User: The target is the UPF0235 protein EYC69_13265 from Bacteroidota.

Target sequence: MTLFVRIKPNQRLDLIERVNNEWQIRLKAPAVDGKANDHLLTFLSQVLNLPKAAILIKRGHSSRMKYLEINATTDYVLGKLEALVNE

Starting nanobody, numbered sequentially along the chain: QVQLVESGGGLVQAGASLRLSCAASGSFSGSGRITFGWYRQAPGKQRELVAAINDNDGSTNYADSVKGRFTISRDRAKNMVYLQMNSLKPEDTAVYYCNFQNKSRGSYQLSWGQGTQVTVSS

Folding the sequences together gives this model.
């Protein structure tokens, strides 16, 4: 499945949130492309309980908007994220 | 932001006890469902839950493999989370991580400590 996320690097915490019908991820990692991207994959791997290799950045290398290819069903990924942010 | 620092790991013999400490610093959003936990990761294995404590109501949860041997506790005044580990076995050898989770309306925060090594020799 494909997931669209907005990334905020250089934050004081790691957090995923739902903002205006978009997924936003705040990361403690610095705004250096390789480090922010690696931290993103590590964070999502932990949040989704998926292998890090199951999550690929397909598009958006220099953009705050990233397109992720995730080797899991839409129902699993969105169901997991919705359960984490609703309550 | 929340910062977590583990201590108390070491090398011990089977049957020994250890107490792990996690110093939690920073501020939490007051409206979330807050859970502190201990996880562990042995070489070649995935990180697994050991014990968790809900900071709102004090309820606890343990992995089956540690029930009756390990106890998680929370000292809110000192901002500490502890894991008392009794009757240690070689199978308990792992890096132990303190964990903080905050489920708020519309967001999920996840924080880890750097880990402390526990080695149990036979």
């Amino acid at each position: 499945m494909t997931l669209f996320v907005r990334i905020k690097p250089n934050q004081r915490l790691d957090l995923i949130e739902r903002v205006n019908n978009e997924w936003q991820i705040r990361l403690k990692a610095p705004a250096v492309d390789g480090k922010a991207n690696d931290h993103l994959l590590t964070f999502l791997s932990q949040v989704l309980n998926l292998p890090k290799a199951a999550i690929l950045i397909k598009r958006g290398h220099s953009s705050r908007m990233k397109y992720l290819e995730i080797n899991a069903t839409t129902d699993y990924v969105l169901g997991k994220l919705e359960a984490l942010v609703n309550e | 932001q929340v910062q977590l620092v583990e201590s108390g790991g070491g090398l011990v013999q089977a049957g020994a006890s250890l107490r792990l400490s996690c110093a939690a610093s920073g501020s939490f959003s007051g409206s979330g469902r807050i859970t502190f936990g201990w996880y562990r990761q042995a070489p070649g294995k995935q990180r697994e839950l050991v014990a968790a404590i809900n900071d709102n109501d004090g309820s606890t949860n343990y992995a089956d493999s540690v029930k009756g041997r390990f106890t998680i506790s929370r000292d809110r005044a000192k901002n500490m989370v502890y894991l008392q580990m009794n009757s240690l076995k070689p199978e308990d050898t792992a890096v132990y991580y303190c964990n903080f989770q905050n489920k708020s309306r519309g967001s999920y925060q996840l924080s880890w400590g750097q880990g402390t090594q526990v080695t149990v020799s036979s």

Expert: All structures and binding effects here are predicted from computer models, not measured.

User: In the binder's CDR3, S104 grazes target V85 and E87, and Q109 rests against target L13. Does S104R/Q109P improve binding?

Expert: No, it is predicted to be a large regression, with no reliable bound pose. Proline may distort the stretch where binder Y108 and L110 hydrogen-bond to the target's backbone, though the arginine could also contribute.

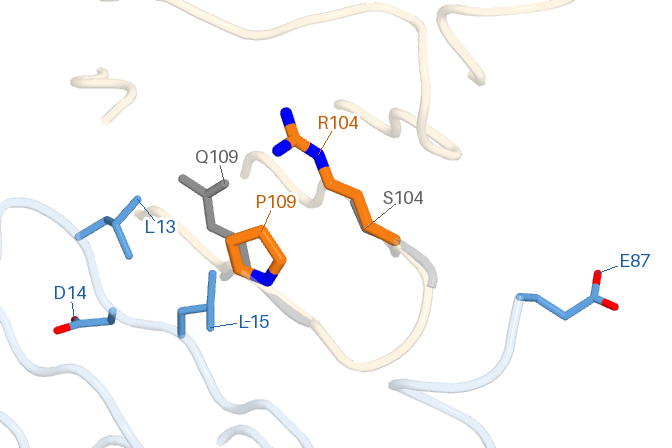
S104R/Q109P overlaid on the earlier pose near target L13, D14, L15 and E87, with old side chains gray, new ones orange and target residues blue. Dashes in these pictures mark polar contacts in a single prediction; the text counts only contacts that most of the models share.

User: Binder R105 brushes target V85 and E87, while Y108 pairs backbones with target I16 and packs against I16, V47 and L84. Would switching to R105K/Y108W improve our hit?

Expert: No, the models show a major setback and no convincing complex. Lysine keeps the charge, so I suspect tryptophan fits that hydrophobic patch poorly.

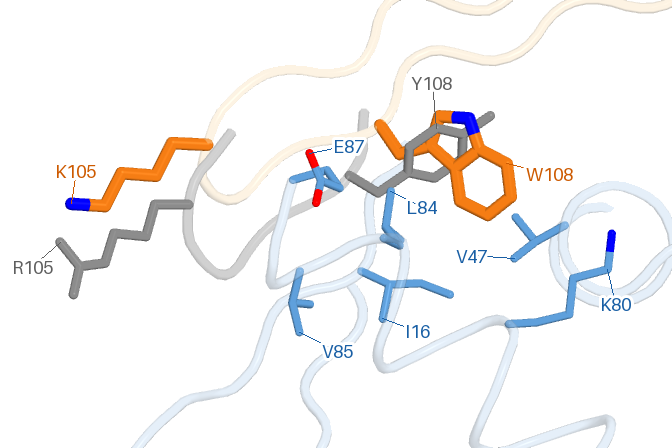
R105K/Y108W near target I16, V47, L84 and E87.

User: Binder S107 lies against target L15 and E17. Does S104I/S107T, which also replaces the lightly touching S104, lose affinity?

Expert: Yes, predicted affinity drops sharply, and the placement becomes uncertain. Both new side chains branch close to the backbone, which may restrict the loop's shape.

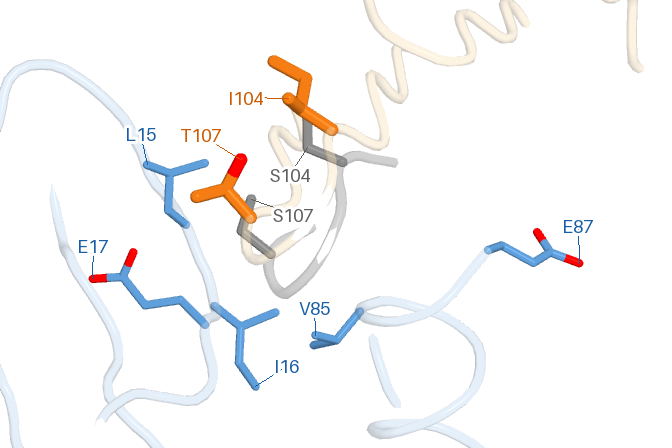
S104I/S107T near target L15, E17 and V85.

User: Binder L110 pairs backbones with target D14. Does S107A/L110F, which also trims the serine beside target L15 and E17, make the binder stickier?

Expert: No, it is modelled as far less sticky, without a dependable pose. Losing the hydroxyl or adding the ring could be responsible.

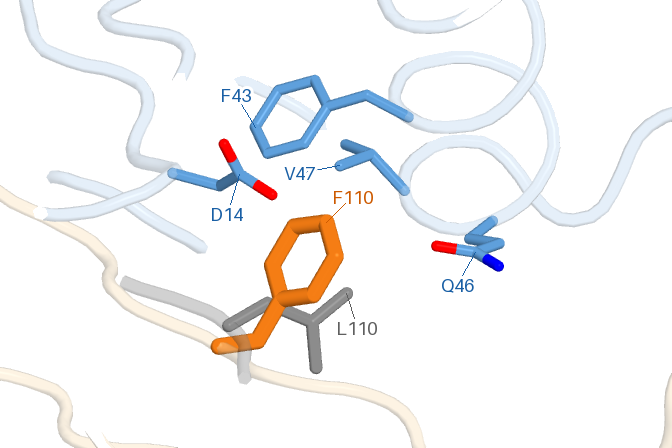
L110F near target D14, F43, Q46 and V47.

User: Returning to binder S104, by target V85 and E87, and Q109, on target L13, does S104K/Q109A improve or worsen binding?

Expert: It improves predicted binding and becomes the working design. K104 only skims target V85, and A109 lightly touches L13, D14 and L15. Alanine may sit more comfortably along that backbone, but neither mutation can be credited separately.

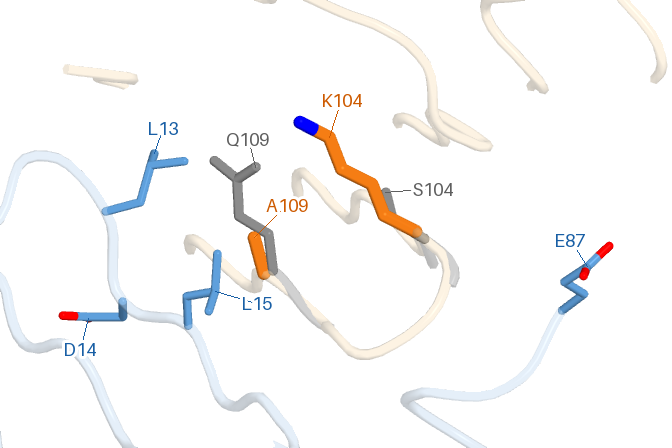
S104K/Q109A near target L13, D14, L15 and E87.

User: Binder Y108 occupies the target's hydrophobic patch, and S111 grazes target K28. Is Y108Q/S111R an improvement?

Expert: No, a large regression is predicted, with no trustworthy pose. Glutamine probably covers the patch poorly, and arginine may repel K28.

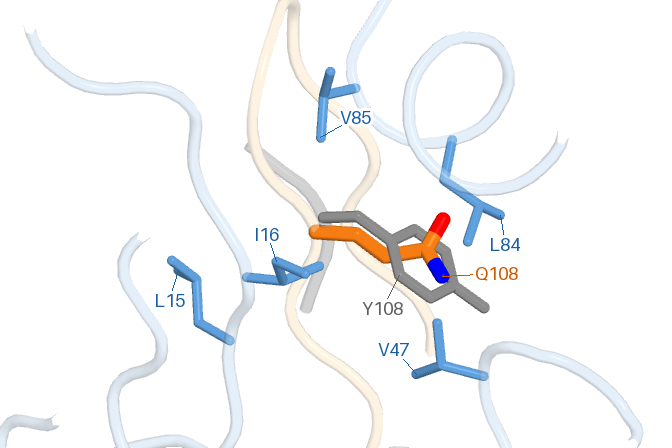
Y108Q overlaid on the earlier pose near target I16, V47 and L84.

User: Would S111A alone, changing that serine beside target K28, give a better hit?

Expert: No, the prediction is a lateral change, so S111 stays. A111 brushes target L13, and binder A109 settles more closely against L13. The hydroxyl seems to contribute little in this design.

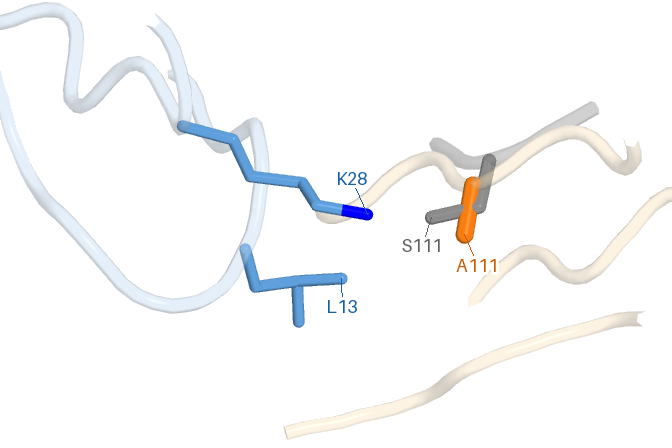
S111A near target L13 and K28.

User: Y108L/A109Y replaces the binder's tyrosine on the patch and its alanine skimming target L13 to L15. Does it lose affinity?

Expert: Yes, much predicted affinity is lost, along with any clear pose. Leucine may not reproduce the flat ring's fit, or tyrosine may crowd position 109.

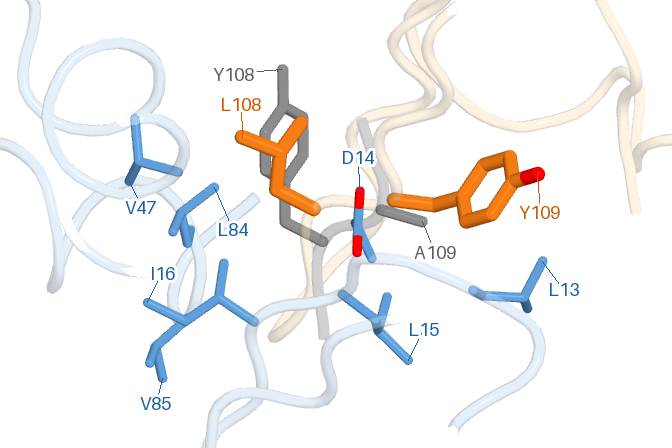
Y108L/A109Y near target L13, L15, I16, V47 and L84.

User: In CDR1, binder S27 just reaches target R12. Does S27E/Y108M, again replacing the ring on the patch, make it stickier?

Expert: No, it is computed to be much less sticky, with no settled placement. Glutamate could in principle complement R12, so flexible methionine standing in for tyrosine is the likelier problem.

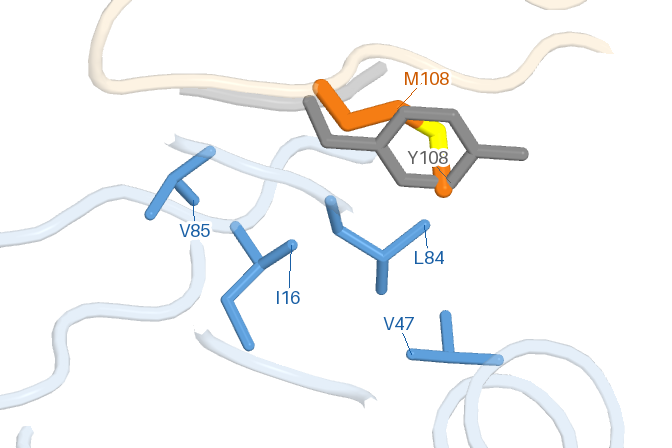
Y108M near target I16, V47, L84 and V85.

User: Binder A109 lightly touches target L13, D14 and L15. Does A109P by itself help or hurt?

Expert: It greatly worsens predicted binding, and no reliable complex forms. Here proline alone is enough. It lacks a backbone NH and restricts backbone angles, probably disturbing the hydrogen bonds on either side.

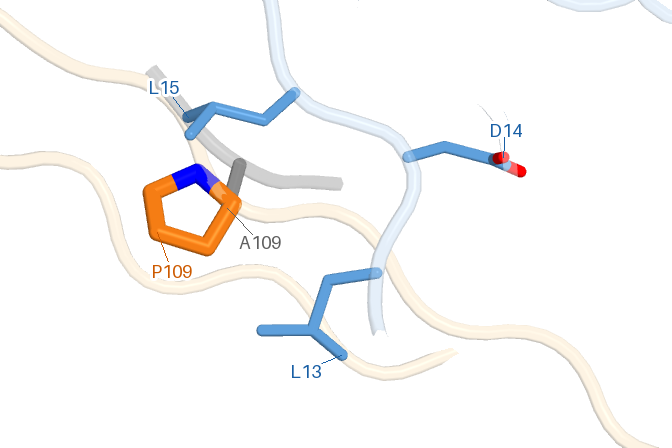
A109P near target L13, D14 and L15.

User: I34 in the binder's CDR1 has no lasting target contact. Does I34R/A109Y, also replacing the alanine beside target L13 to L15, improve binding?

Expert: No, the models indicate a severe regression with an unresolved pose. Both mutants carrying Y109 fare badly, suggesting the ring fits poorly, although arginine might also disturb the nanobody's fold.

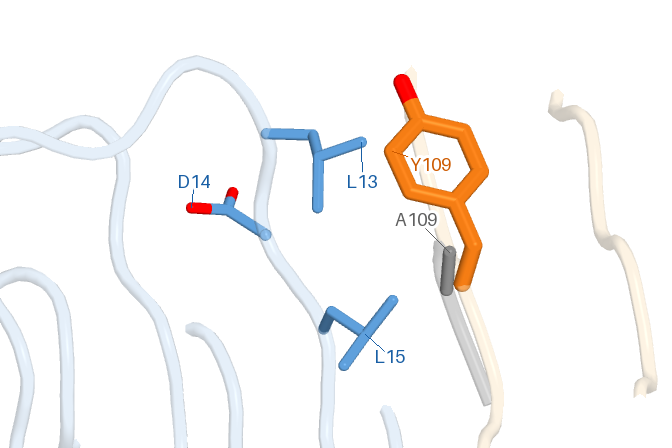
A109Y near target L13, D14 and L15.

User: Binder Y108 and L110 pair backbones with target I16 and D14, respectively. Would Y108R/L110G be a better hit?

Expert: No, it is a large predicted setback, lacking a credible pose. Arginine brings charge to a hydrophobic patch, and glycine may loosen the paired stretch.

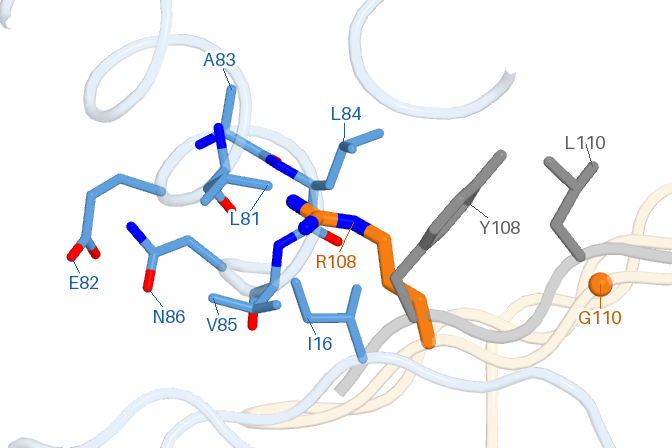
Y108R/L110G overlaid on the earlier pose near target I16, L84 and V85.

User: Binder K103 grazes target A83 and L84, and R105 grazes V85 and E87. Does K103D/R105D lose affinity?

Expert: Yes, modelled affinity falls steeply, and the pose becomes unclear. Reversing both charges plausibly causes repulsion from target E87.

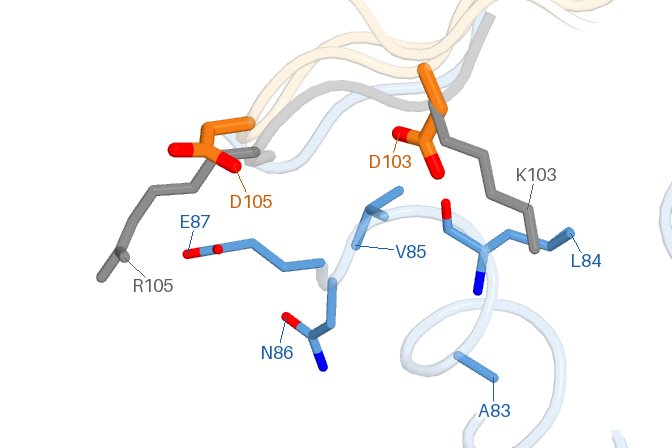
K103D/R105D overlaid on the earlier pose near target A83, L84, V85 and E87.

User: Binder G106 makes backbone hydrogen bonds with target R18 and V85, while A109 skims L13 to L15. Is G106S/A109P stickier?

Expert: No, it is predicted to be far less sticky, with no firm placement. Proline already does that alone, so this says little about serine.

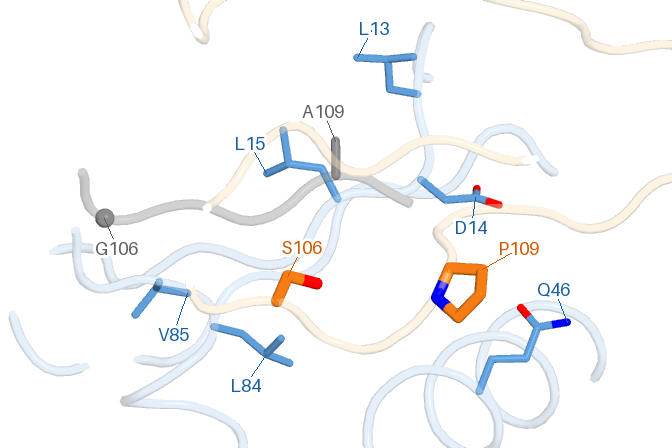
G106S/A109P overlaid on the earlier pose near target L13, D14, L15 and V85.

User: Does L110F on its own, at the binder position paired with target D14, improve or worsen binding?

Expert: It worsens predicted binding greatly, leaving no dependable pose. The ring may fit badly beside target Q46 and V47, and it could account for the S107A/L110F result too.

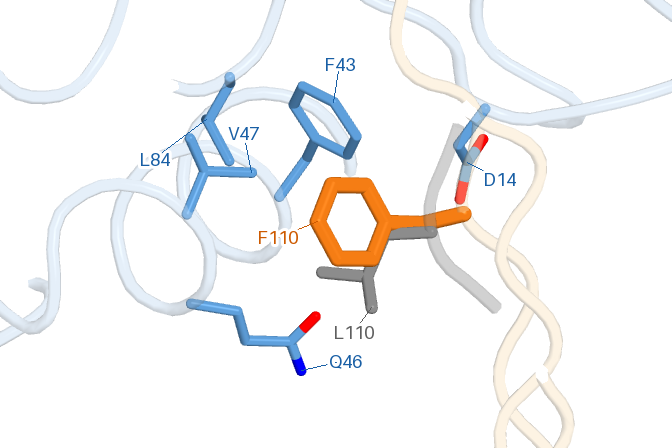
L110F near target D14, F43, Q46 and V47.

User: Binder K104 makes only glancing contact with target V85. Does K104G represent an improvement?

Expert: Yes, a large predicted improvement, making this the working design. G104 itself merely brushes target V85 and E87, but the binder's N-terminus engages: Q1 hydrogen-bonds to the backbone of target Q11 and K28, and V2 pairs backbones with R12. Binder Y108 loses its packing against target I16, and W112 its hydrogen bond to Q46. Glycine's flexibility may let CDR3 bend so that the whole nanobody seats differently.

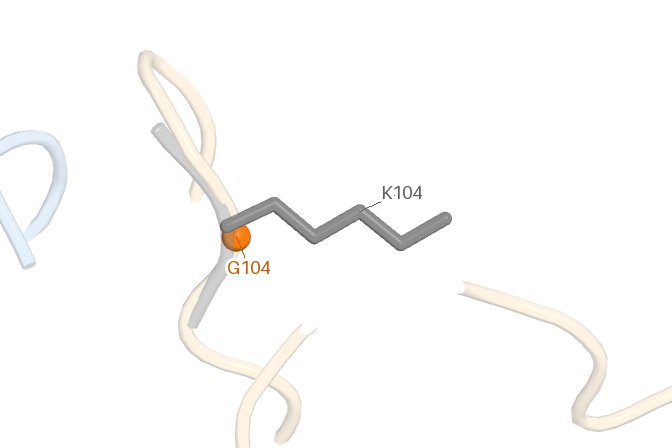
K104G, with no target residue close enough to be drawn.

User: R33 in the binder's CDR1 has no steady contact, and G106 bonds to the backbone of target R18 and V85. Would R33Y/G106T improve our hit?

Expert: No, it is a major predicted setback. Y33 makes no lasting contact, and T106 keeps the backbone bonds. Binder R105 gains a salt bridge with target E87, S107 packs against L15, and W112 regains its bond to Q46. However, the new Q1 and V2 bonds vanish, which seems to outweigh those gains.

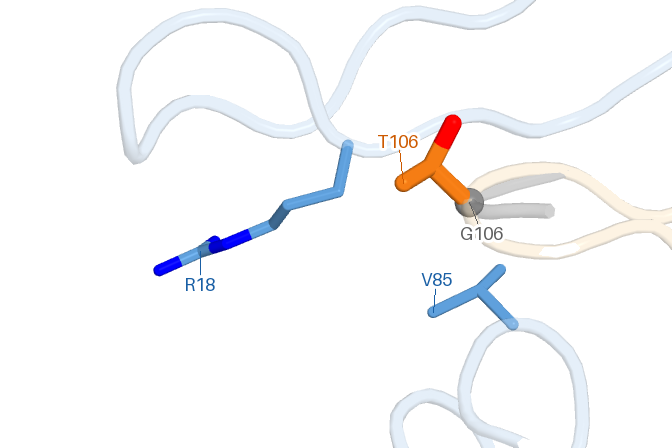
G106T near target R18 and V85.

User: Binder F100 grazes target L13. Does R33Y/F100V, again replacing the arginine without steady contacts, lose affinity?

Expert: Yes, predicted affinity drops a long way. Neither new residue holds a target contact. Binder S107 and Y108 gain packing against target L15 and I16, but the Q1 and V2 bonds disappear again. The shared R33Y is a suspect, though it is never tried alone and the contacts don't show how it would act.

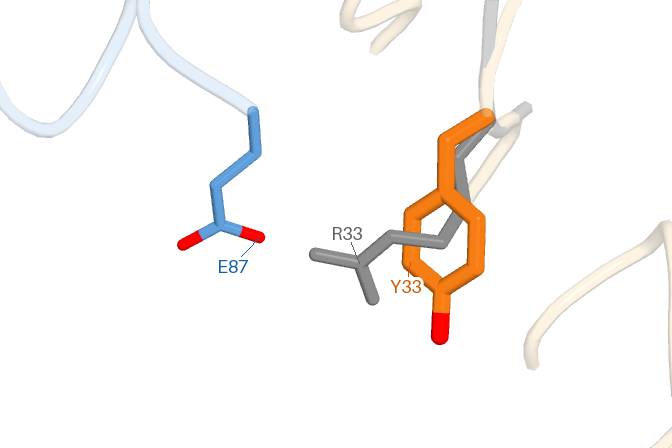
R33Y near target E87.

User: S31 and G32 in the binder's CDR1 have no persistent target contacts. Does S31L/G32S make it stickier?

Expert: Yes, it is modelled as stickier and becomes the working design. L31 and binder F100 now pack against target L13, while S32 makes no steady contact. Binder S29 gains a backbone hydrogen bond to target R12, and S111 a hydrogen bond to K28. Burying L13 is a plausible reason, but S32 may also help shape the loop.

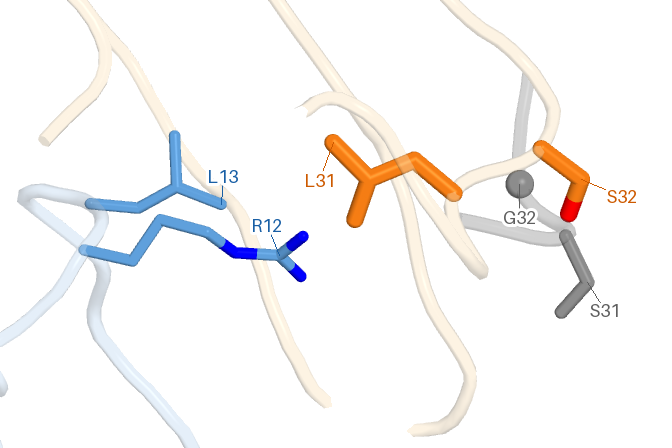
S31L/G32S near target R12 and L13, with the previous binder overlaid on the new pose.

User: Which design is best overall?

Expert: The one carrying S31L/G32S/S104G/Q109A relative to the start. It is predicted to bind far better, with a confidently modelled interface.

Its sequence is: QVQLVESGGGLVQAGASLRLSCAASGSFSGLSRITFGWYRQAPGKQRELVAAINDNDGSTNYADSVKGRFTISRDRAKNMVYLQMNSLKPEDTAVYYCNFQNKGRGSYALSWGQGTQVTVSS

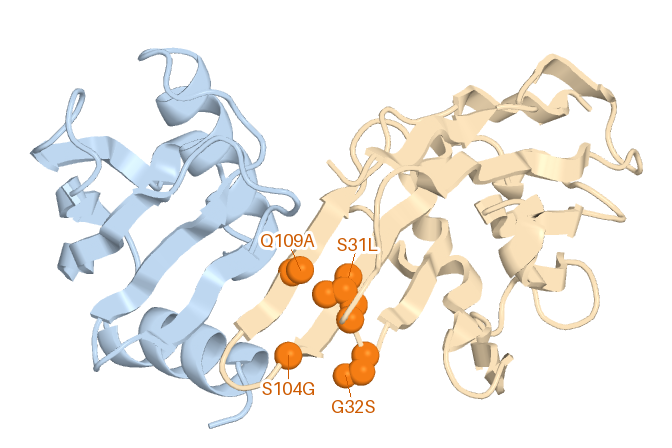
The whole final complex, with the target pale blue, the binder pale orange and side chains differing from the start as orange spheres.

User: What does this target want from a binder?

Expert: The predictions favor a CDR3 that pairs with the target's backbone: binder G106 with R18 and V85, Y108 with I16, and L110 with D14. They favor keeping tyrosine at 108 against target L84, leucine at 110 against Q46 and V47, and W112 on Q46. Small residues do well nearby, with glycine at 104, serine at 107 and alanine at 109.

They also favor a second foothold, where binder Q1, V2, S27 and S29 hydrogen-bond around target Q11, R12 and K28, and hydrophobic V2, L31 and F100 surround target L13.

The clearest things to avoid are proline at 109 and phenylalanine at 110, each harmful alone in the models. Replacing Y108, acids at 103 and 105, and tyrosine at 109 or 33 also look unfavorable, though that evidence comes only from paired mutations.